Biochemist: A tyrosine sits in a loop at this site, beside a stretch of strands. The target is a DUF4488 domain-containing protein from Bacteroidota, possibly just one domain of it.

The target's sequence: MTKLKTILILLVLMLGLQQSYSQVYKFQTTGFSVLEKDSKGKWGKWSDLANVNLIVTLDTNKNRIVVYSQEIQLYEIVNYEDKQESDSDEIYPFTCTDVDGEKFTISIITRKNQSNRKQMYINQKNTIIVYNIVNFIEKEDK

The starting minibinder: MSYFQLDENMTFEDMKRMLKQMAEISDEEDVEEVLKFVFGSNSKAVKIFLKIWKYFKRLYKRKR

Structural biologist: That is the target's Tyr68, and the binder approaches the site with its N-terminal loop and two helices. All structures and outcomes here are model predictions, and experiments might show otherwise.

Biochemist: What happens in the first trial, S26M, in the loop after helix 1?

Structural biologist: It ranks worse than the start. The binder's Ser26 hydrogen-bonds to the target's Tyr68, and methionine has no hydroxyl to do that. The lost bond may matter, but the variant has no reliable pose to inspect.

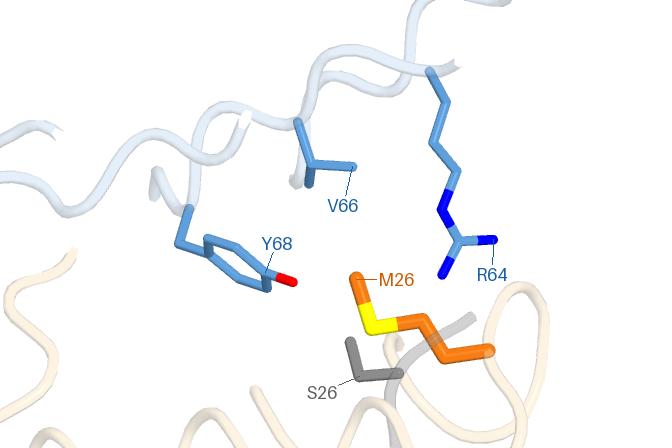
S26M near the target's Arg64, Val66 and Tyr68, with the old side chain gray, the new one orange and target residues blue. In every panel, a dashed line is a polar contact in that particular model; a bond that most other predictions lack is treated as absent in the text.

Biochemist: And F4L and M10L in the N-terminal loop, with F37R in helix 2?

Structural biologist: Predicted binding is reduced, and the pose is again uncertain. Originally, the binder's Phe4 rests on the target's Phe32, Met10 on Gln70, and Phe37 on Gln28, Asn53, Leu54, Ile55 and Phe136. A charged arginine seems ill suited to that largely greasy patch, but no single swap can be blamed.

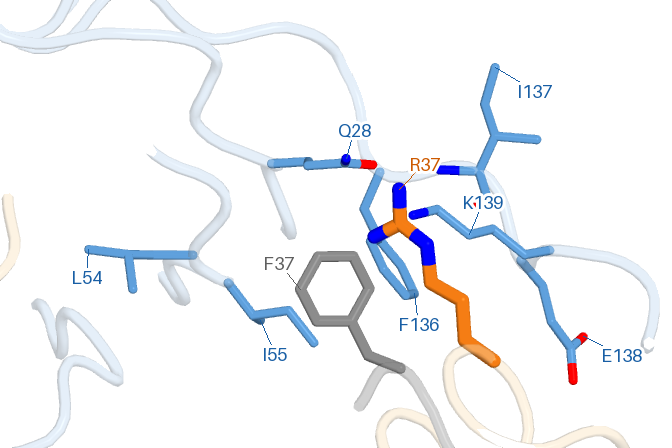
F37R laid onto the earlier design's pose, near the target's Gln28, Leu54, Ile55 and Phe136.

Biochemist: What about L59E, in helix 3?

Structural biologist: Predicted binding is essentially unchanged. Neither leucine nor glutamate makes lasting contact with the target, so the start remains the running best.

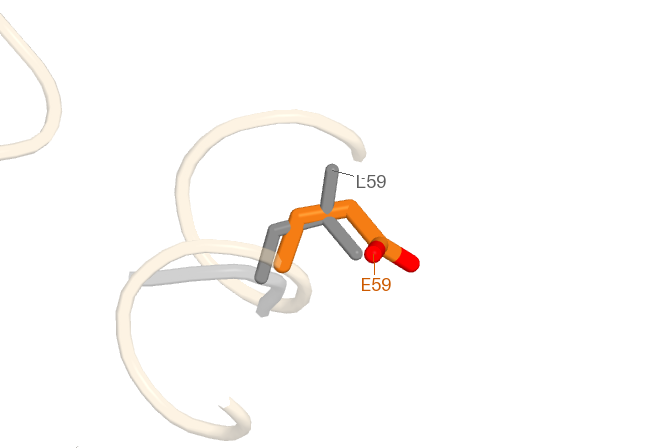
L59E, with no target residue close enough to draw.

Biochemist: How does F4K fare?

Structural biologist: The modelled interaction gets much stronger, making this the running best. Instead of lying on the target's Phe32, residue 4 now packs against Gln70 and forms a backbone-to-backbone hydrogen bond with it. The binder's Met1 and Ser2 pick up the target's Glu71, and Gln5 meets Asn53, while Leu6 and Phe37 leave Leu54. Lysine makes no salt bridge, so the benefit may come from letting the loop settle differently.

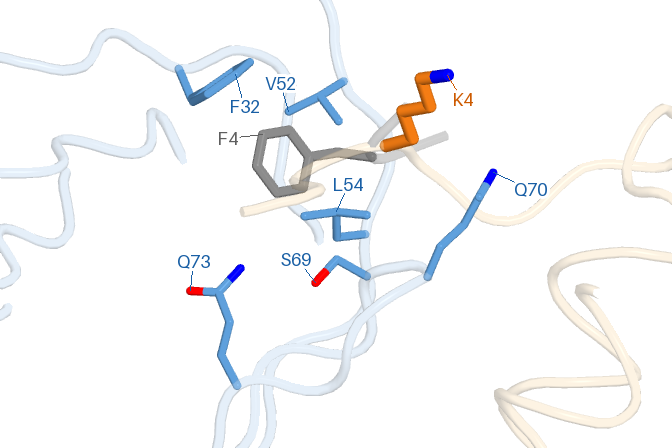
F4K with the target's Phe32, Leu54, Ser69 and Gln70.

Biochemist: Then Y3T in that loop, with E33I and F37T in helix 2?

Structural biologist: They rank about level with the running best and are not kept. The binder's Tyr3 covers the target's Phe32, Val34, Gln73 and Ile129; threonine keeps only Phe32. Thr37 merely grazes the phenylalanine's patch. Ile33 gives up a salt bridge to the target's Lys26 but adds packing on Ile55, and the binder's Glu29 and Asp30 pair with Lys26 instead. Gains and losses may cancel.

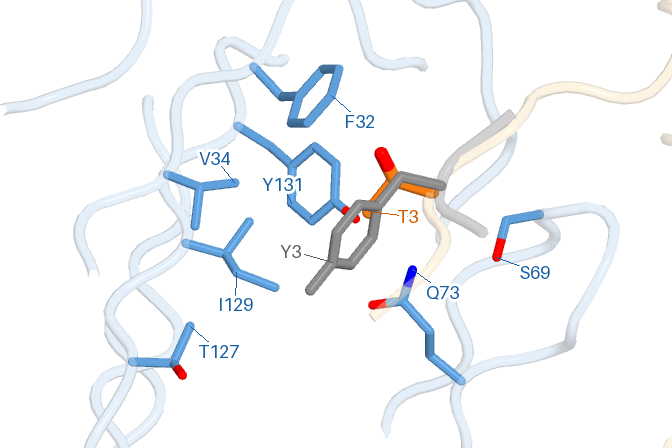
Y3T with the target's Phe32, Val34, Gln73 and Ile129.

Biochemist: What of K4M and L6I, with D30E in helix 2?

Structural biologist: This comes out ahead in the prediction, and all three carry forward. Met4 holds the target's Gln70 as lysine does. Ile6 keeps leucine's contacts with Ser69 and Gln70 and adds Leu54 and Tyr68. Asp30 only brushes Tyr68, whereas the longer Glu30 forms salt bridges with the target's Lys62 and Arg64, despite the like charge of Asp59 nearby. The binder's Met18 and Gln21 also engage Gln70, while Met1 and Ser2 lose contacts with Glu71. The credit can't be divided among the swaps.

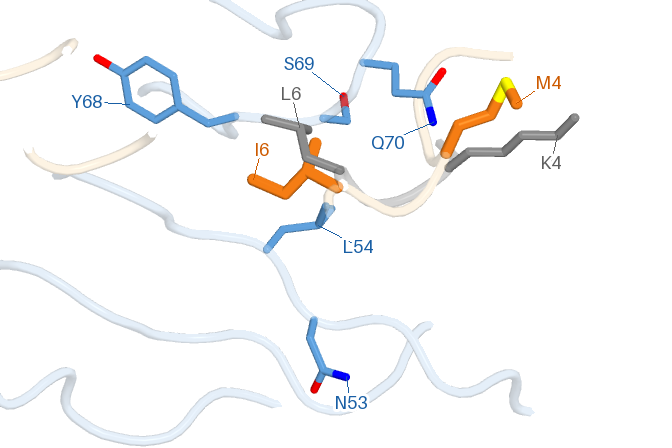
L6I and K4M with the target's Leu54, Tyr68, Ser69 and Gln70.

Biochemist: And F37Y?

Structural biologist: The modelled interaction gets weaker. Tyrosine keeps all of phenylalanine's partners and adds the target's Lys139, so the contacts don't explain it. Perhaps the hydroxyl is costly to bury near Leu54, Ile55 and Phe136.

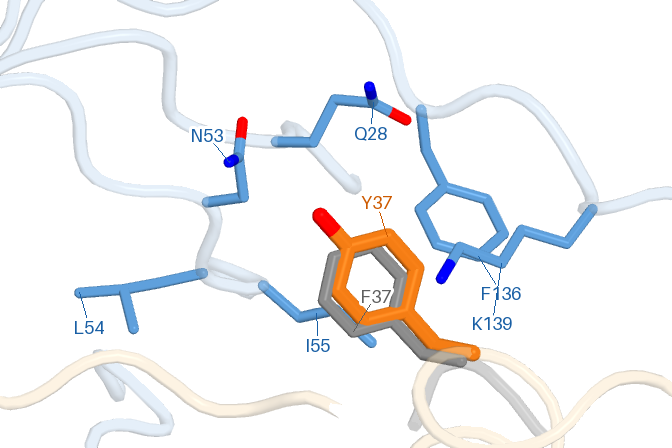
F37Y with the target's Gln28, Asn53, Leu54, Ile55, Phe136 and Lys139.

Biochemist: How about the reverse change in the N-terminal loop, Y3F?

Structural biologist: It ranks worse. The binder's Tyr3 lies on the target's Phe32, Val34 and Ile129, but phenylalanine finds no stable contact here. The hydroxyl may help position the ring, though no specific hydrogen bond accounts for that.

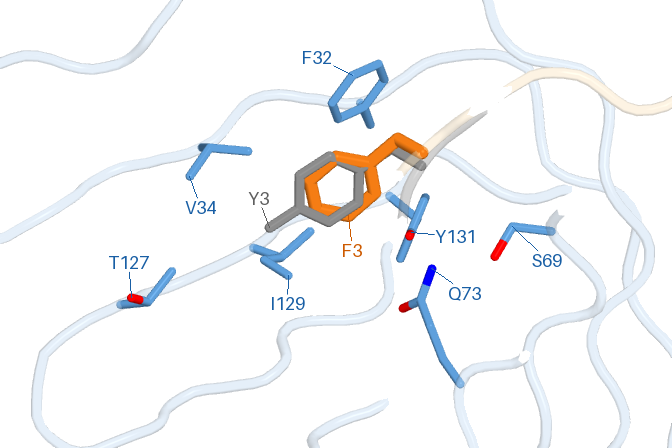
Y3F with the target's Phe32, Val34 and Ile129.

Biochemist: What does I6Y do?

Structural biologist: Predicted binding is sharply reduced, with no trustworthy pose. The binder's Ile6 fits among the target's Leu54, Tyr68, Ser69 and Gln70. Since leucine is also accommodated, I infer that this space suits an aliphatic side chain and that tyrosine is too bulky.

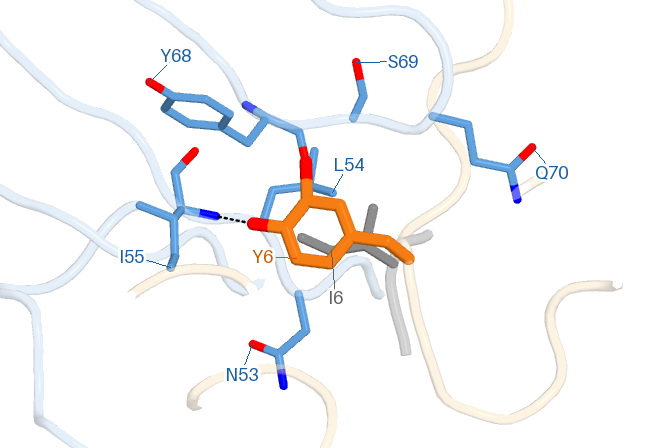
I6Y with the target's Leu54, Tyr68, Ser69 and Gln70.

Biochemist: And M4V?

Structural biologist: It falls far behind in the prediction. Valine keeps the backbone bond and packing with the target's Gln70. Elsewhere, the binder's Met18 loses Tyr68 and Asn42 gains Asp141, which hardly explains so large a drop. Branching next to the backbone may constrain the loop in a way lysine and methionine don't.

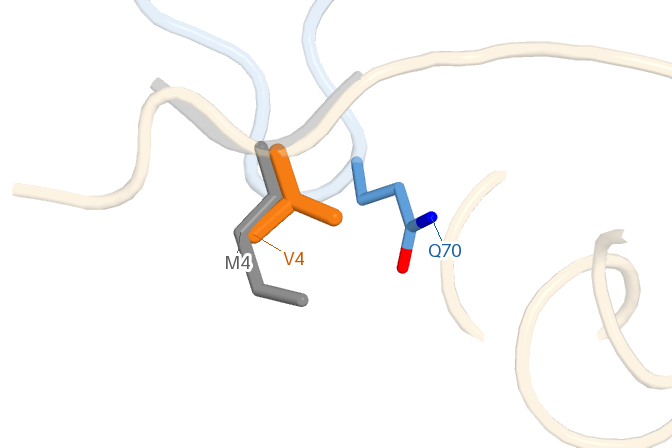
M4V beside the target's Gln70.

Biochemist: In helix 1, what comes of M18K?

Structural biologist: The modelled interaction gets much weaker, and the binder can't be placed with confidence. Its Met18 nestles against the target's Tyr68, Gln70 and Ile72. Lysine is similarly long, but probably brings a charge where there is little to offset it.

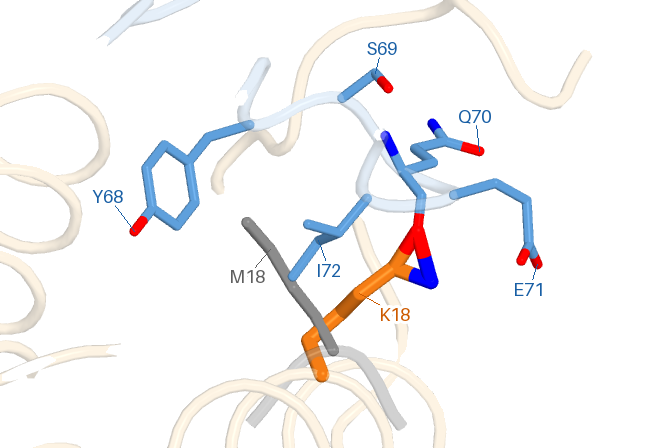
M18K with the target's Tyr68, Gln70 and Ile72.

Biochemist: What about E33D, in helix 2?

Structural biologist: It ranks far worse. The binder's Glu33 both forms a salt bridge with the target's Lys26 and packs against Lys26 and Phe136. Aspartate, a methylene shorter, keeps the bridge but loses the packing. Reach seems to matter beyond charge, which fits isoleucine keeping that packing in the earlier level trial.

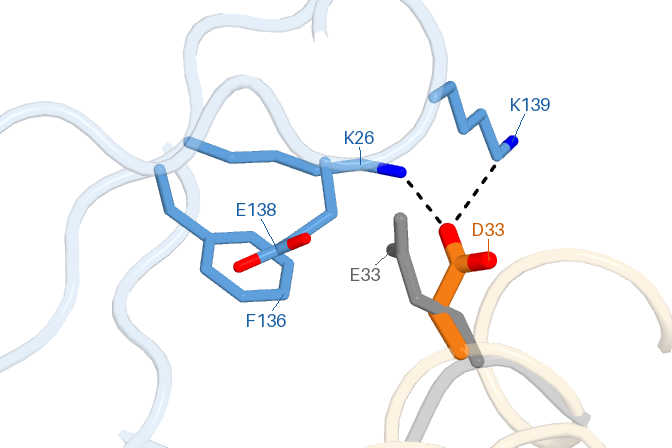
E33D with the target's Lys26, Phe136 and Glu138.

Biochemist: And D14K, in helix 1?

Structural biologist: Predicted binding is greatly reduced. Aspartate and lysine both just skim the target's Gln70, so direct contacts offer no explanation. The charge reversal might disturb the binder's own helix, but that is a guess.

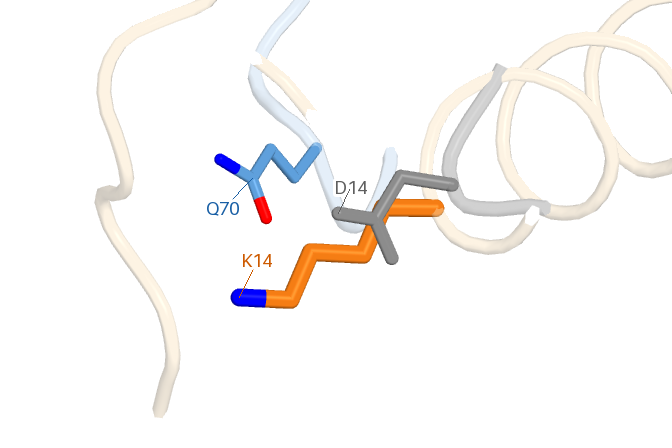
D14K near the target's Gln70.

Biochemist: How does M4S compare?

Structural biologist: It comes out behind in the prediction. Serine keeps the bond and packing with the target's Gln70, and the binder's Met1 and Ser2 regain Glu71. However, Ile6 loses Leu54, and Met18 loses Tyr68 and Gln70. A long, flexible side chain at position 4 may seat the loop better than a short one.

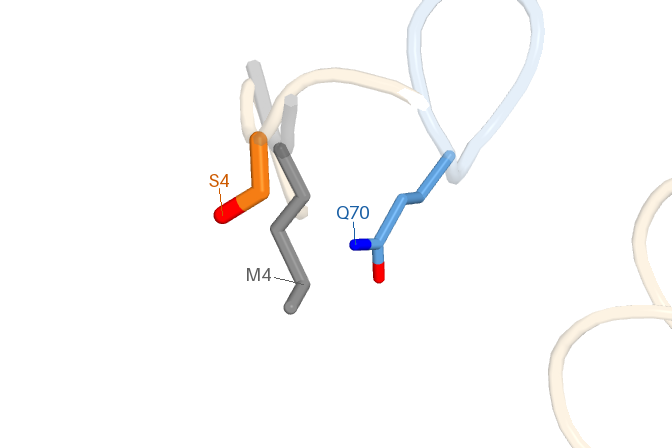
M4S beside the target's Gln70.

Biochemist: What about M18V?

Structural biologist: Predicted binding is improved, and it becomes the running best. Valine retains only the target's Gln70, giving up Tyr68 and Ile72, and the binder's Ile6 loses Leu54. The contacts don't account for the gain. Taken with the lysine result, it suggests that this position prefers a nonpolar side chain, and that a compact one is enough.

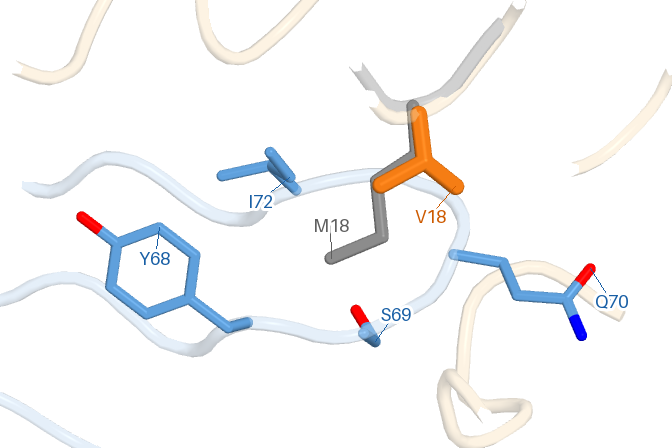
M18V with the target's Tyr68, Gln70 and Ile72.

Biochemist: And Y3F, S26M and F37Y together?

Structural biologist: The combination ranks worse, as each swap does alone on an earlier design. This time the binder's Phe3 keeps tyrosine's partners and adds the target's Tyr131. Met26 trades the hydrogen bond to Tyr68 for packing. Tyr37 hydrogen-bonds to Gln28 and Asn53 but leaves Leu54. The binder's Glu33 also loses its packing on Lys26 and Phe136, and Ser41 its bond to Lys139. The new contacts apparently don't repay the losses.

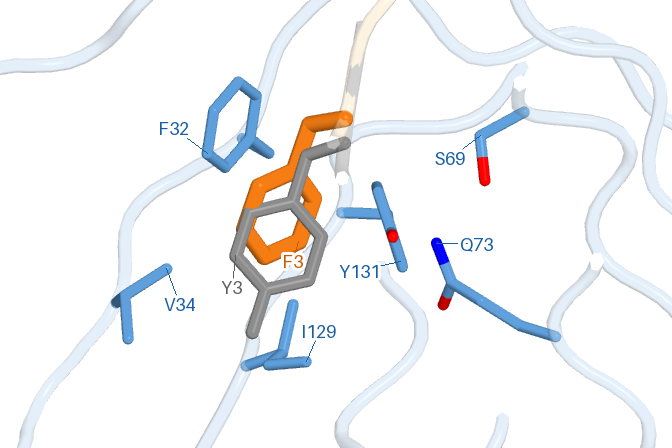
Y3F with the target's Phe32, Val34, Ile129 and Tyr131.

Biochemist: Which design is best overall?

Structural biologist: The one carrying F4M, L6I, M18V and D30E. It ranks far better than the start, and its interface is predicted with confidence.

Its sequence: MSYMQIDENMTFEDMKRVLKQMAEISDEEEVEEVLKFVFGSNSKAVKIFLKIWKYFKRLYKRKR

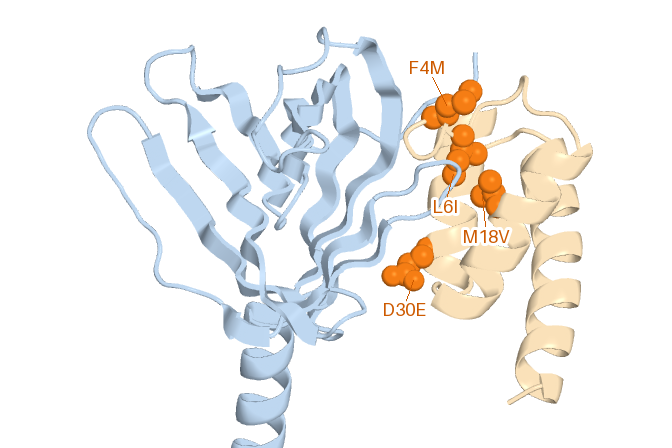
The final complex, with the target pale blue, the binder pale orange and the side chains that differ from the start as orange spheres.

Biochemist: So what does this target want from a binder?

Structural biologist: The predictions favor close engagement of the target's loop from Tyr68 to Ile72. That means a long, unbranched residue at binder position 4, backbone-bonded to Gln70, an aliphatic residue at 6 and a compact nonpolar one at 18. Ser26 offers Tyr68 a hydroxyl, while the untested Gln21, Met22 and Ile25 cover Ile72.

On the strands, they favor Tyr3 against the target's Phe32, Val34 and Ile129, and Phe37 against Leu54 and Ile55, though threonines at both are tolerated in one combination. The binder's Glu33 has the reach for the target's Lys26 and Phe136. Asp27 pairs with Lys62, and Glu30 with Lys62 and Arg64, though neither is tested alone.

They disfavor phenylalanine, valine or serine at binder position 4, phenylalanine at 3, tyrosine at 6 or 37, lysine at 14 or 18, methionine at 26 and aspartate at 33.